Client: The target is bacterial 7,8-dihydroneopterin aldolase: MSDVIEIRGLRVSAIVGVLPEERDREQPLVIDLDLERPFGASATSDDVASTTNYAVVLALVESIVIEGRFQLLETLAHRAARAVLDFDHDIVWVRLRAHKVRPPVPQDVATLGVSCTLHRDT

The starting minibinder is: SARRLNRSLHILEAYVIDAAKGNPPRDQVRALRELAGRMLRSAKRLLRQAEAAGDEEAVRISRENIRIAKRTLRILKRLKERVERRLRQ

Modelled complex:
């Protein structure tokens, strides 16, 4: 059992998808992120540096999603999760969920998304 | 948005200044340089959009974002060179 940082509801407007309308217009995405990282000194010291670290992780994910202009949600999720894992060597694993709020499909679905989990040692 | 990017850039710059006092891993320095570069490109894109829209506030913020991103990249360039010199020893 371990210390997990939970991030829910990161909203990003980005180009993603293969459809012509998706290539032409940004769409709302919601990203959730879980990462196992020892809280360590921040839990005992109330250290501002730990807060900055989480903010850098959010900026990293957002920038990859916006600048990537990905075709596949799977690629977006994997690239962002990999970047987070590589950024901070104390992170044991990352789970990233990304979903389209308004999926452009004829079926009546609320959301369409993917989940990517990466572990440091595998 | 230009304001959201501004807040993220201030946070990134503070993190980079603090990291530069230490000896961060090469991969972390590379990741920070890539992030600052992406933010610079975003700031330039948002500037063009703000100019086309006549949004003077967003123009001002986007110009500040470009300045912060470039400043952060200069710190990271020096940090990269320092880390690489240590690896050659």
């Amino acid at each position: 059992m371990s210390d997990v940082i939970e991030i829910r509801g990161l909203r990003v407007s980005a180009i993603v998808g293969v459809l012509p309308e998706e290539r032409d217009r940004e769409q709302p995405l919601v990203i959730d992120l879980d990462l196992e990282r020892p809280f360590g000194a921040s839990a005992t010291s109330d250290d501002v540096a730990s807060t900055t670290n989480y903010a850098v992780v959010l900026a990293l994910v957002e920038s990859i999603v916006i600048e990537g202009r990905f075709q596949l949600l799977e690629t977006l999720a994997h690239r962002a999760a990999r970047a987070v894992l590589d950024f901070d060597h104390d992170i044991v694993w990352v789970r990233l969920r990304a979903h389209k709020v308004r999926p452009p499909v004829p079926q009546d679905v609320a959301t369409l998304g993917v989940s990517c989990t990466l572990h440091r040692d595998t | 948005s230009a304001r959201r990017l501004n807040r993220s850039l201030h946070i990134l710059e503070a993190y980079v200044i603090d990291a530069a006092k230490g000896n961060p891993p090469r991969d972390q320095v590379r990741a920070l340089r890539e992030l600052a570069g992406r933010m610079l490109r975003s700031a330039k894109r948002l500037l063009r959009q703000a100019e086309a829209a006549g949004d003077e506030e967003a123009v001002r913020i986007s110009r500040e974002n470009i300045r912060i991103a470039k400043r952060t990249l200069r710190i990271l360039k020096r940090l990269k060179e320092r880390v690489e010199r240590r690896l050659r020893q």

Consultant: Every structure and outcome discussed here is a computational prediction, not a measurement.

Client: How does the replacement I11K, in the binder's first helix, fare?

Consultant: It is predicted to be neutral. I11 rests against target A55, whereas lysine makes no lasting contact. Elsewhere, target E67 trades binder S42 and R45 for a salt bridge with binder R41. The starting sequence remains the working design.

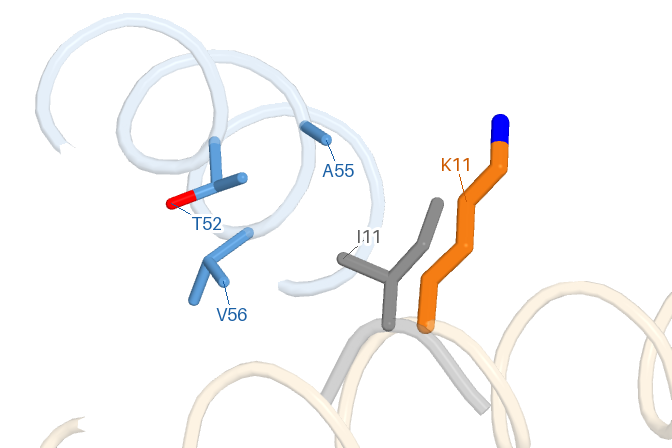
I11K beside target T52, A55 and V56, with the old side chain gray, the new one orange and target residues blue. Throughout, dashed lines are the polar contacts of just the one model drawn; the text follows the consensus of the predictions, so the two can differ.

Client: And R4I, in the same helix?

Consultant: That variant ranks worse. R4 forms a salt bridge with target E62 and a hydrogen bond to the backbone of target R11. An isoleucine side chain can do neither, a likely cause, although the variant's placement is too uncertain to describe.

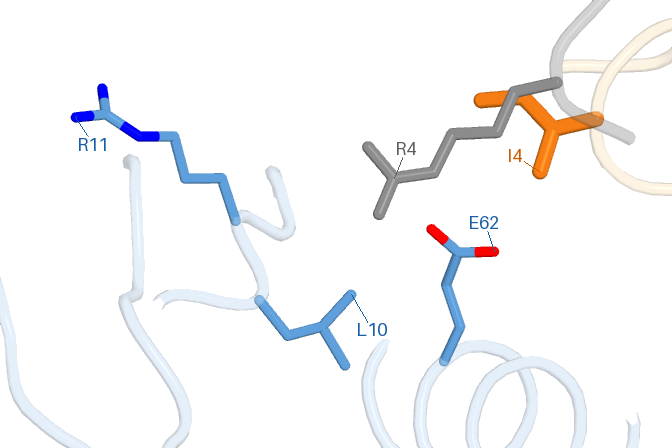
R4I with target L10, R11 and E62.

Client: What about R38N, in the binder's second helix?

Consultant: It ranks far better and becomes the working design. Arginine hydrogen-bonds to target S63 and lies against S63, I64 and E67. Asparagine keeps all of this except the I64 contact. Meanwhile, target D86 gains a contact with binder D27, despite their like charges, and a backbone hydrogen bond with binder Q28. Perhaps the shorter side chain lets the helix settle closer.

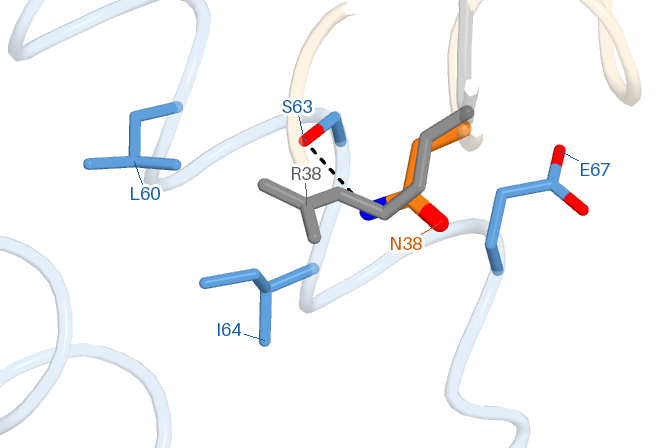
R38N with target L60, S63, I64 and E67.

Client: Further along that helix, what does R45L do?

Consultant: It is predicted to diminish binding sharply. R45 pairs with the negative charge of target E67, while leucine finds no stable partner. Binder Q28, A31 and E34 also lose contacts with target D86, F87 and I64, respectively, suggesting that the salt bridge helps position the whole helix.

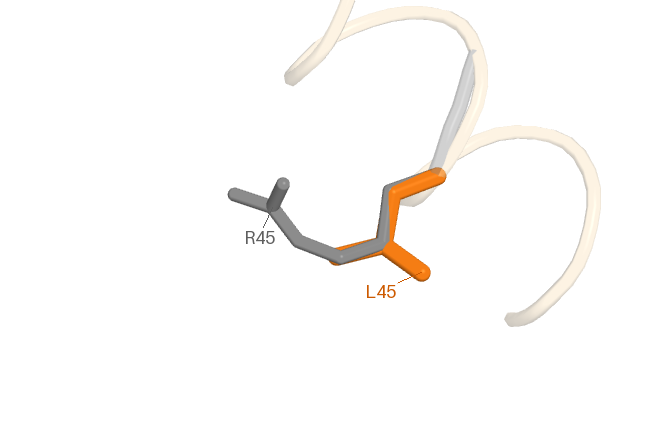
R45L, with the old binder laid onto the new pose and no target residue near enough to draw.

Client: Back in the first helix, how does R4Q compare?

Consultant: It ranks worse than the working design. The salt bridge to target E62 disappears, and glutamine forms nothing lasting in its place. With both isoleucine and glutamine falling short, arginine's charge and reach probably matter.

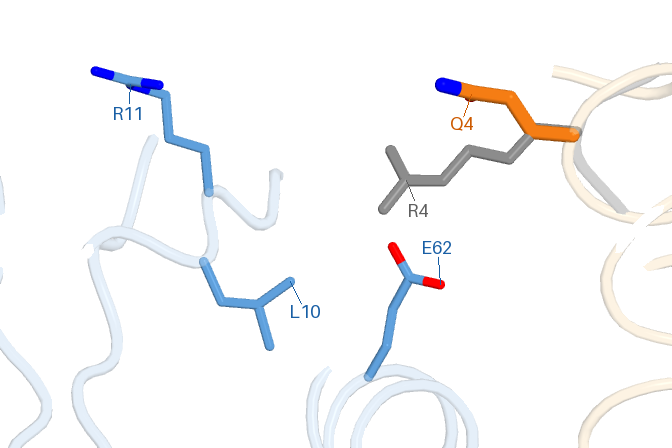
R4Q with target L10, R11 and E62.

Client: What happens with P25W, in the loop between the binder's first two helices?

Consultant: The prediction is strongly deleterious. Proline sits against target H89, but the tryptophan variant cannot be placed reliably, so its contacts offer no explanation. The large ring may be hard to accommodate.

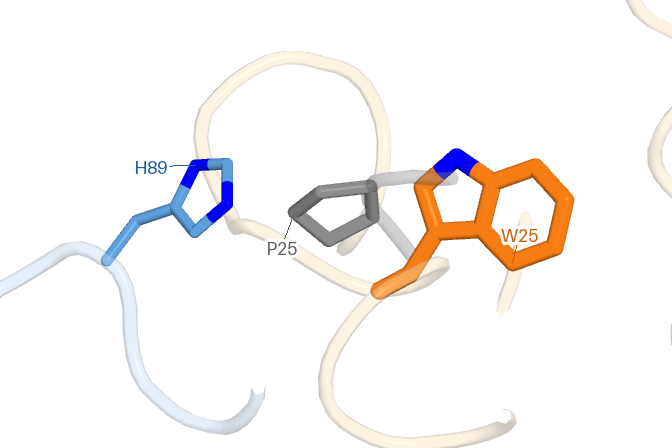
P25W with target H89, the variant laid onto the earlier design's pose.

Client: And L32M, in the second helix?

Consultant: This one ranks far worse. Methionine touches target F87 as leucine does, yet binder D27 and Q28 lose contacts with target D86, and binder E34 leaves target I64. Leucine's branched shape may seat the helix in a way that a flexible chain cannot.

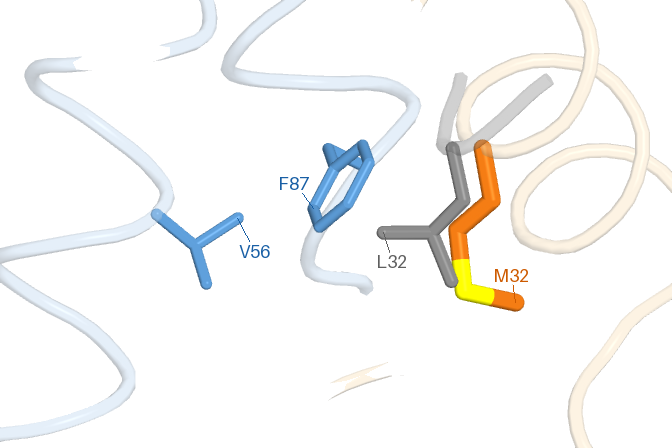
L32M with target V56 and F87.

Client: What comes of reversing a charge in that helix with D27R?

Consultant: The ranking hardly moves, so D27 stays. Aspartate lies against the similarly negative target D86. Arginine keeps that contact but comes near the positive target R120, possibly exchanging one repulsion for another.

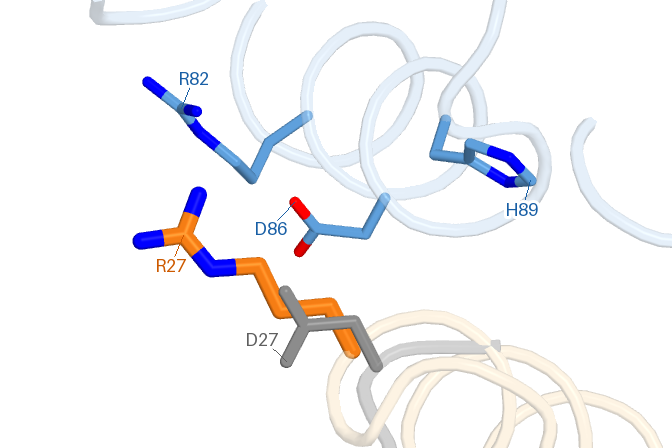
D27R with target R82, D86 and H89.

Client: And the opposite reversal, R45E?

Consultant: It is predicted to be highly deleterious. Glutamate cannot replace the salt bridge to target E67 and would be expected to repel it. Binder D27, Q28 and A31 also lose contacts around target D86 and F87. Together with R45L, this points to a need for positive charge here.

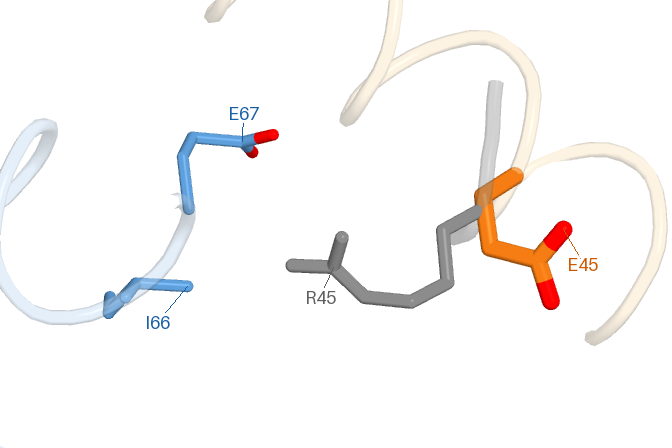
R45E with target I66 and E67.

Client: How does L32H fare?

Consultant: It ranks far worse. Leucine's nonpolar contact with target F87 gives way to an arrangement too uncertain to interpret. Histidine is more polar and differently shaped, and the methionine result suggests that shape counts as well as hydrophobicity.

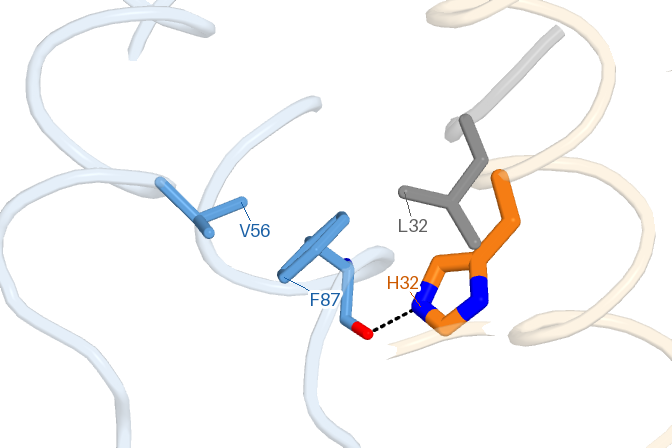
L32H with target V56 and F87.

Client: What about A31V, next door on the binder?

Consultant: It is predicted to boost binding, and it joins R38N in the working design. Alanine touches only target F87, while valine also reaches target L60, A83 and D86. Filling this largely nonpolar space seems to outweigh the loss of the backbone hydrogen bond between binder Q28 and target D86.

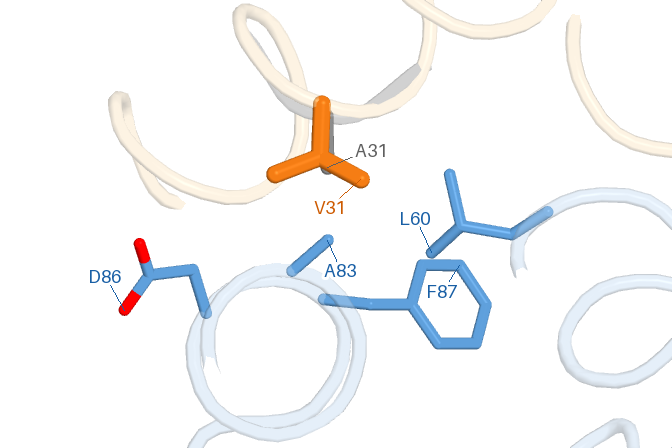
A31V with target L60, A83, D86 and F87.

Client: In the binder's loop, what does P25H do?

Consultant: It comes out neutral, and proline is retained. Either residue lies against target H89. New interactions, including a hydrogen bond from binder D27 to target H89, may offset losses such as binder V31's contact with target F87. Unlike tryptophan, this smaller ring appears tolerated.

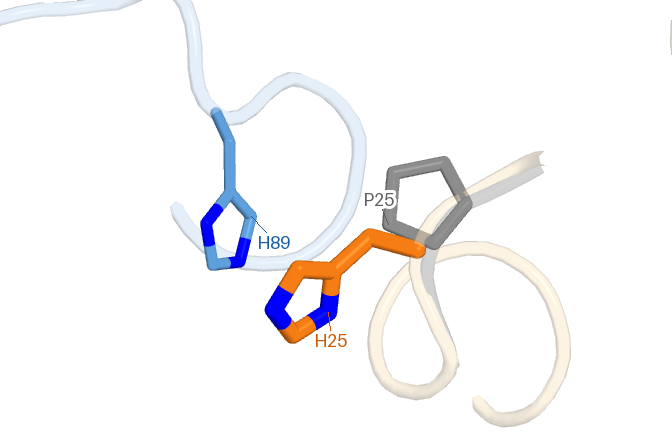
P25H with target H89.

Client: And R30I, in the second helix?

Consultant: That variant ranks about level and is not kept. R30 forms a salt bridge with target D86, whereas isoleucine has no consistent contact. This bridge apparently contributes less than those of binder R4 and R45.

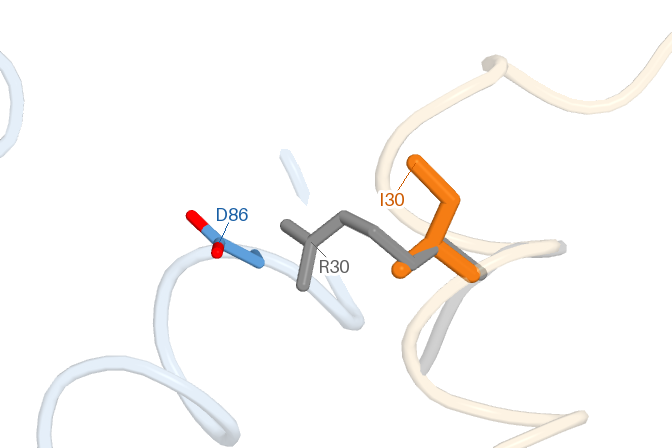
R30I with target D86.

Client: What is the effect of I11V, in the first helix?

Consultant: It is predicted to be neutral, so I11 remains. Isoleucine rests on target A55, while the shorter valine only grazes A55 and V56. As with lysine, giving up that packing seems to cost little.

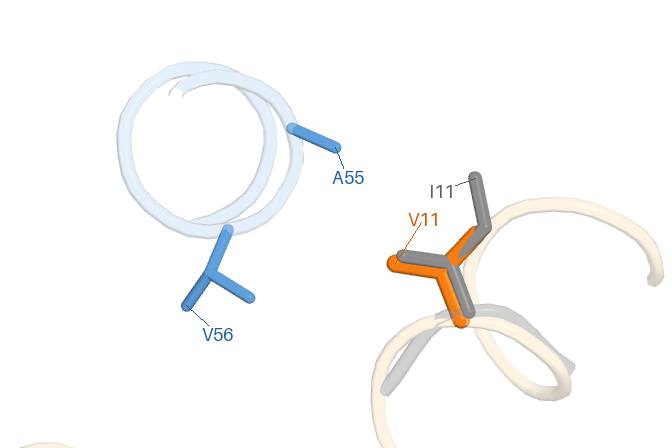
I11V with target A55 and V56.

Client: How about Q28I, early in the second helix?

Consultant: Binding is predicted to diminish. Glutamine lies against target F87 and hydrogen-bonds to its backbone. Isoleucine touches target F87 and H89, and binder D27 gains a hydrogen bond to H89, but these apparently do not make up for glutamine's lost bond.

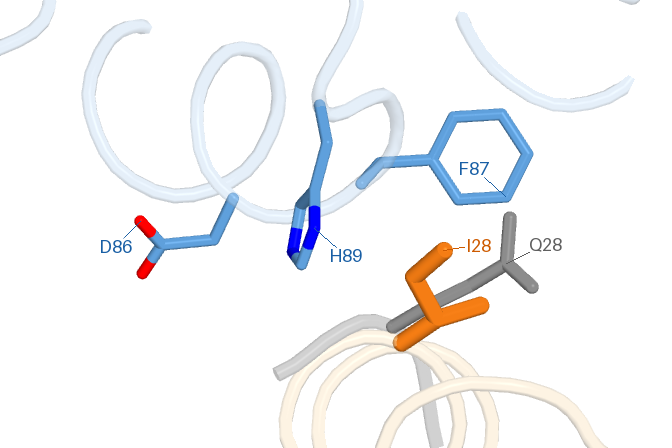
Q28I with target D86, F87 and H89.

Client: And R30K?

Consultant: The ranking is essentially unchanged, and R30 stays. Lysine keeps the positive charge without maintaining the salt bridge to target D86. Like R30I, it suggests that this bridge is dispensable.

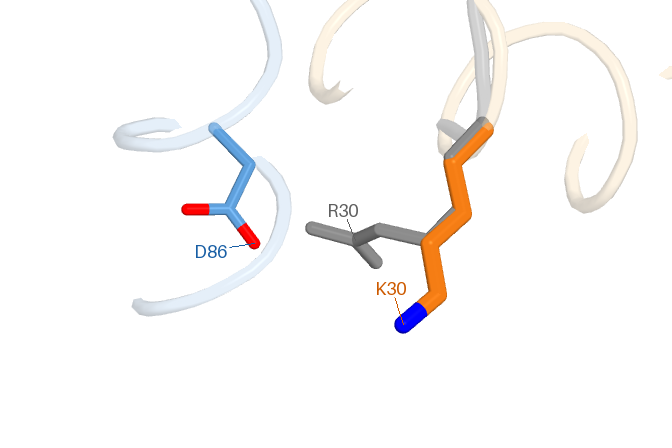
R30K with target D86.

Client: What does L12V, in the first helix, do?

Consultant: It is predicted to be beneficial and enters the working design. Leucine has no lasting target contact, and valine merely brushes target A59. Binder R4 gains a hydrogen bond to the backbone of target R11, so the smaller residue may let the helix sit more favorably, though valine's own contacts explain little.

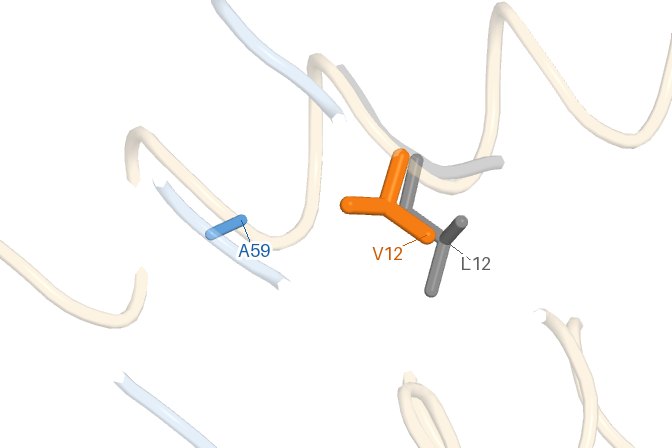
L12V with target A59.

Client: Which design ranks best overall?

Consultant: The one carrying L12V+A31V+R38N, which ranks far better than the start and has a confidently predicted interface. Its sequence is: SARRLNRSLHIVEAYVIDAAKGNPPRDQVRVLRELAGNMLRSAKRLLRQAEAAGDEEAVRISRENIRIAKRTLRILKRLKERVERRLRQ

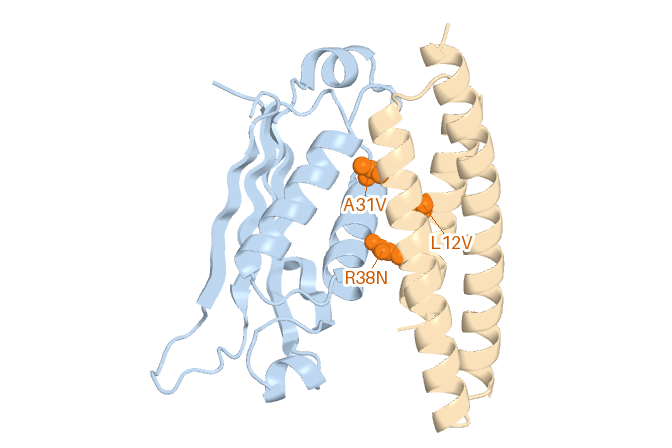
The whole final complex, with the target pale blue, the binder pale orange and side chains that differ from the start as orange spheres.

Client: So what does this target want from a binder?

Consultant: The predictions favor closely fitted nonpolar side chains around target L60 and F87, with valine at binder position 31 and leucine at 32. Binder Y15 and L35 also line this patch, though no variant probes them. Among polar contacts, they favor binder Q28 bonding to the backbone of target F87, a compact N38 against target S63, and arginines at binder positions 4 and 45 facing target E62 and E67. Valine is preferred to leucine at binder position 12, while positions 11, 27 and 30 tolerate the replacements tried.

On the binder, the predictions argue against removing the positive charge at 4 or 45, losing the side-chain hydrogen bond at 28, putting methionine or histidine at 32, or placing tryptophan at 25, where proline or histidine suits target H89.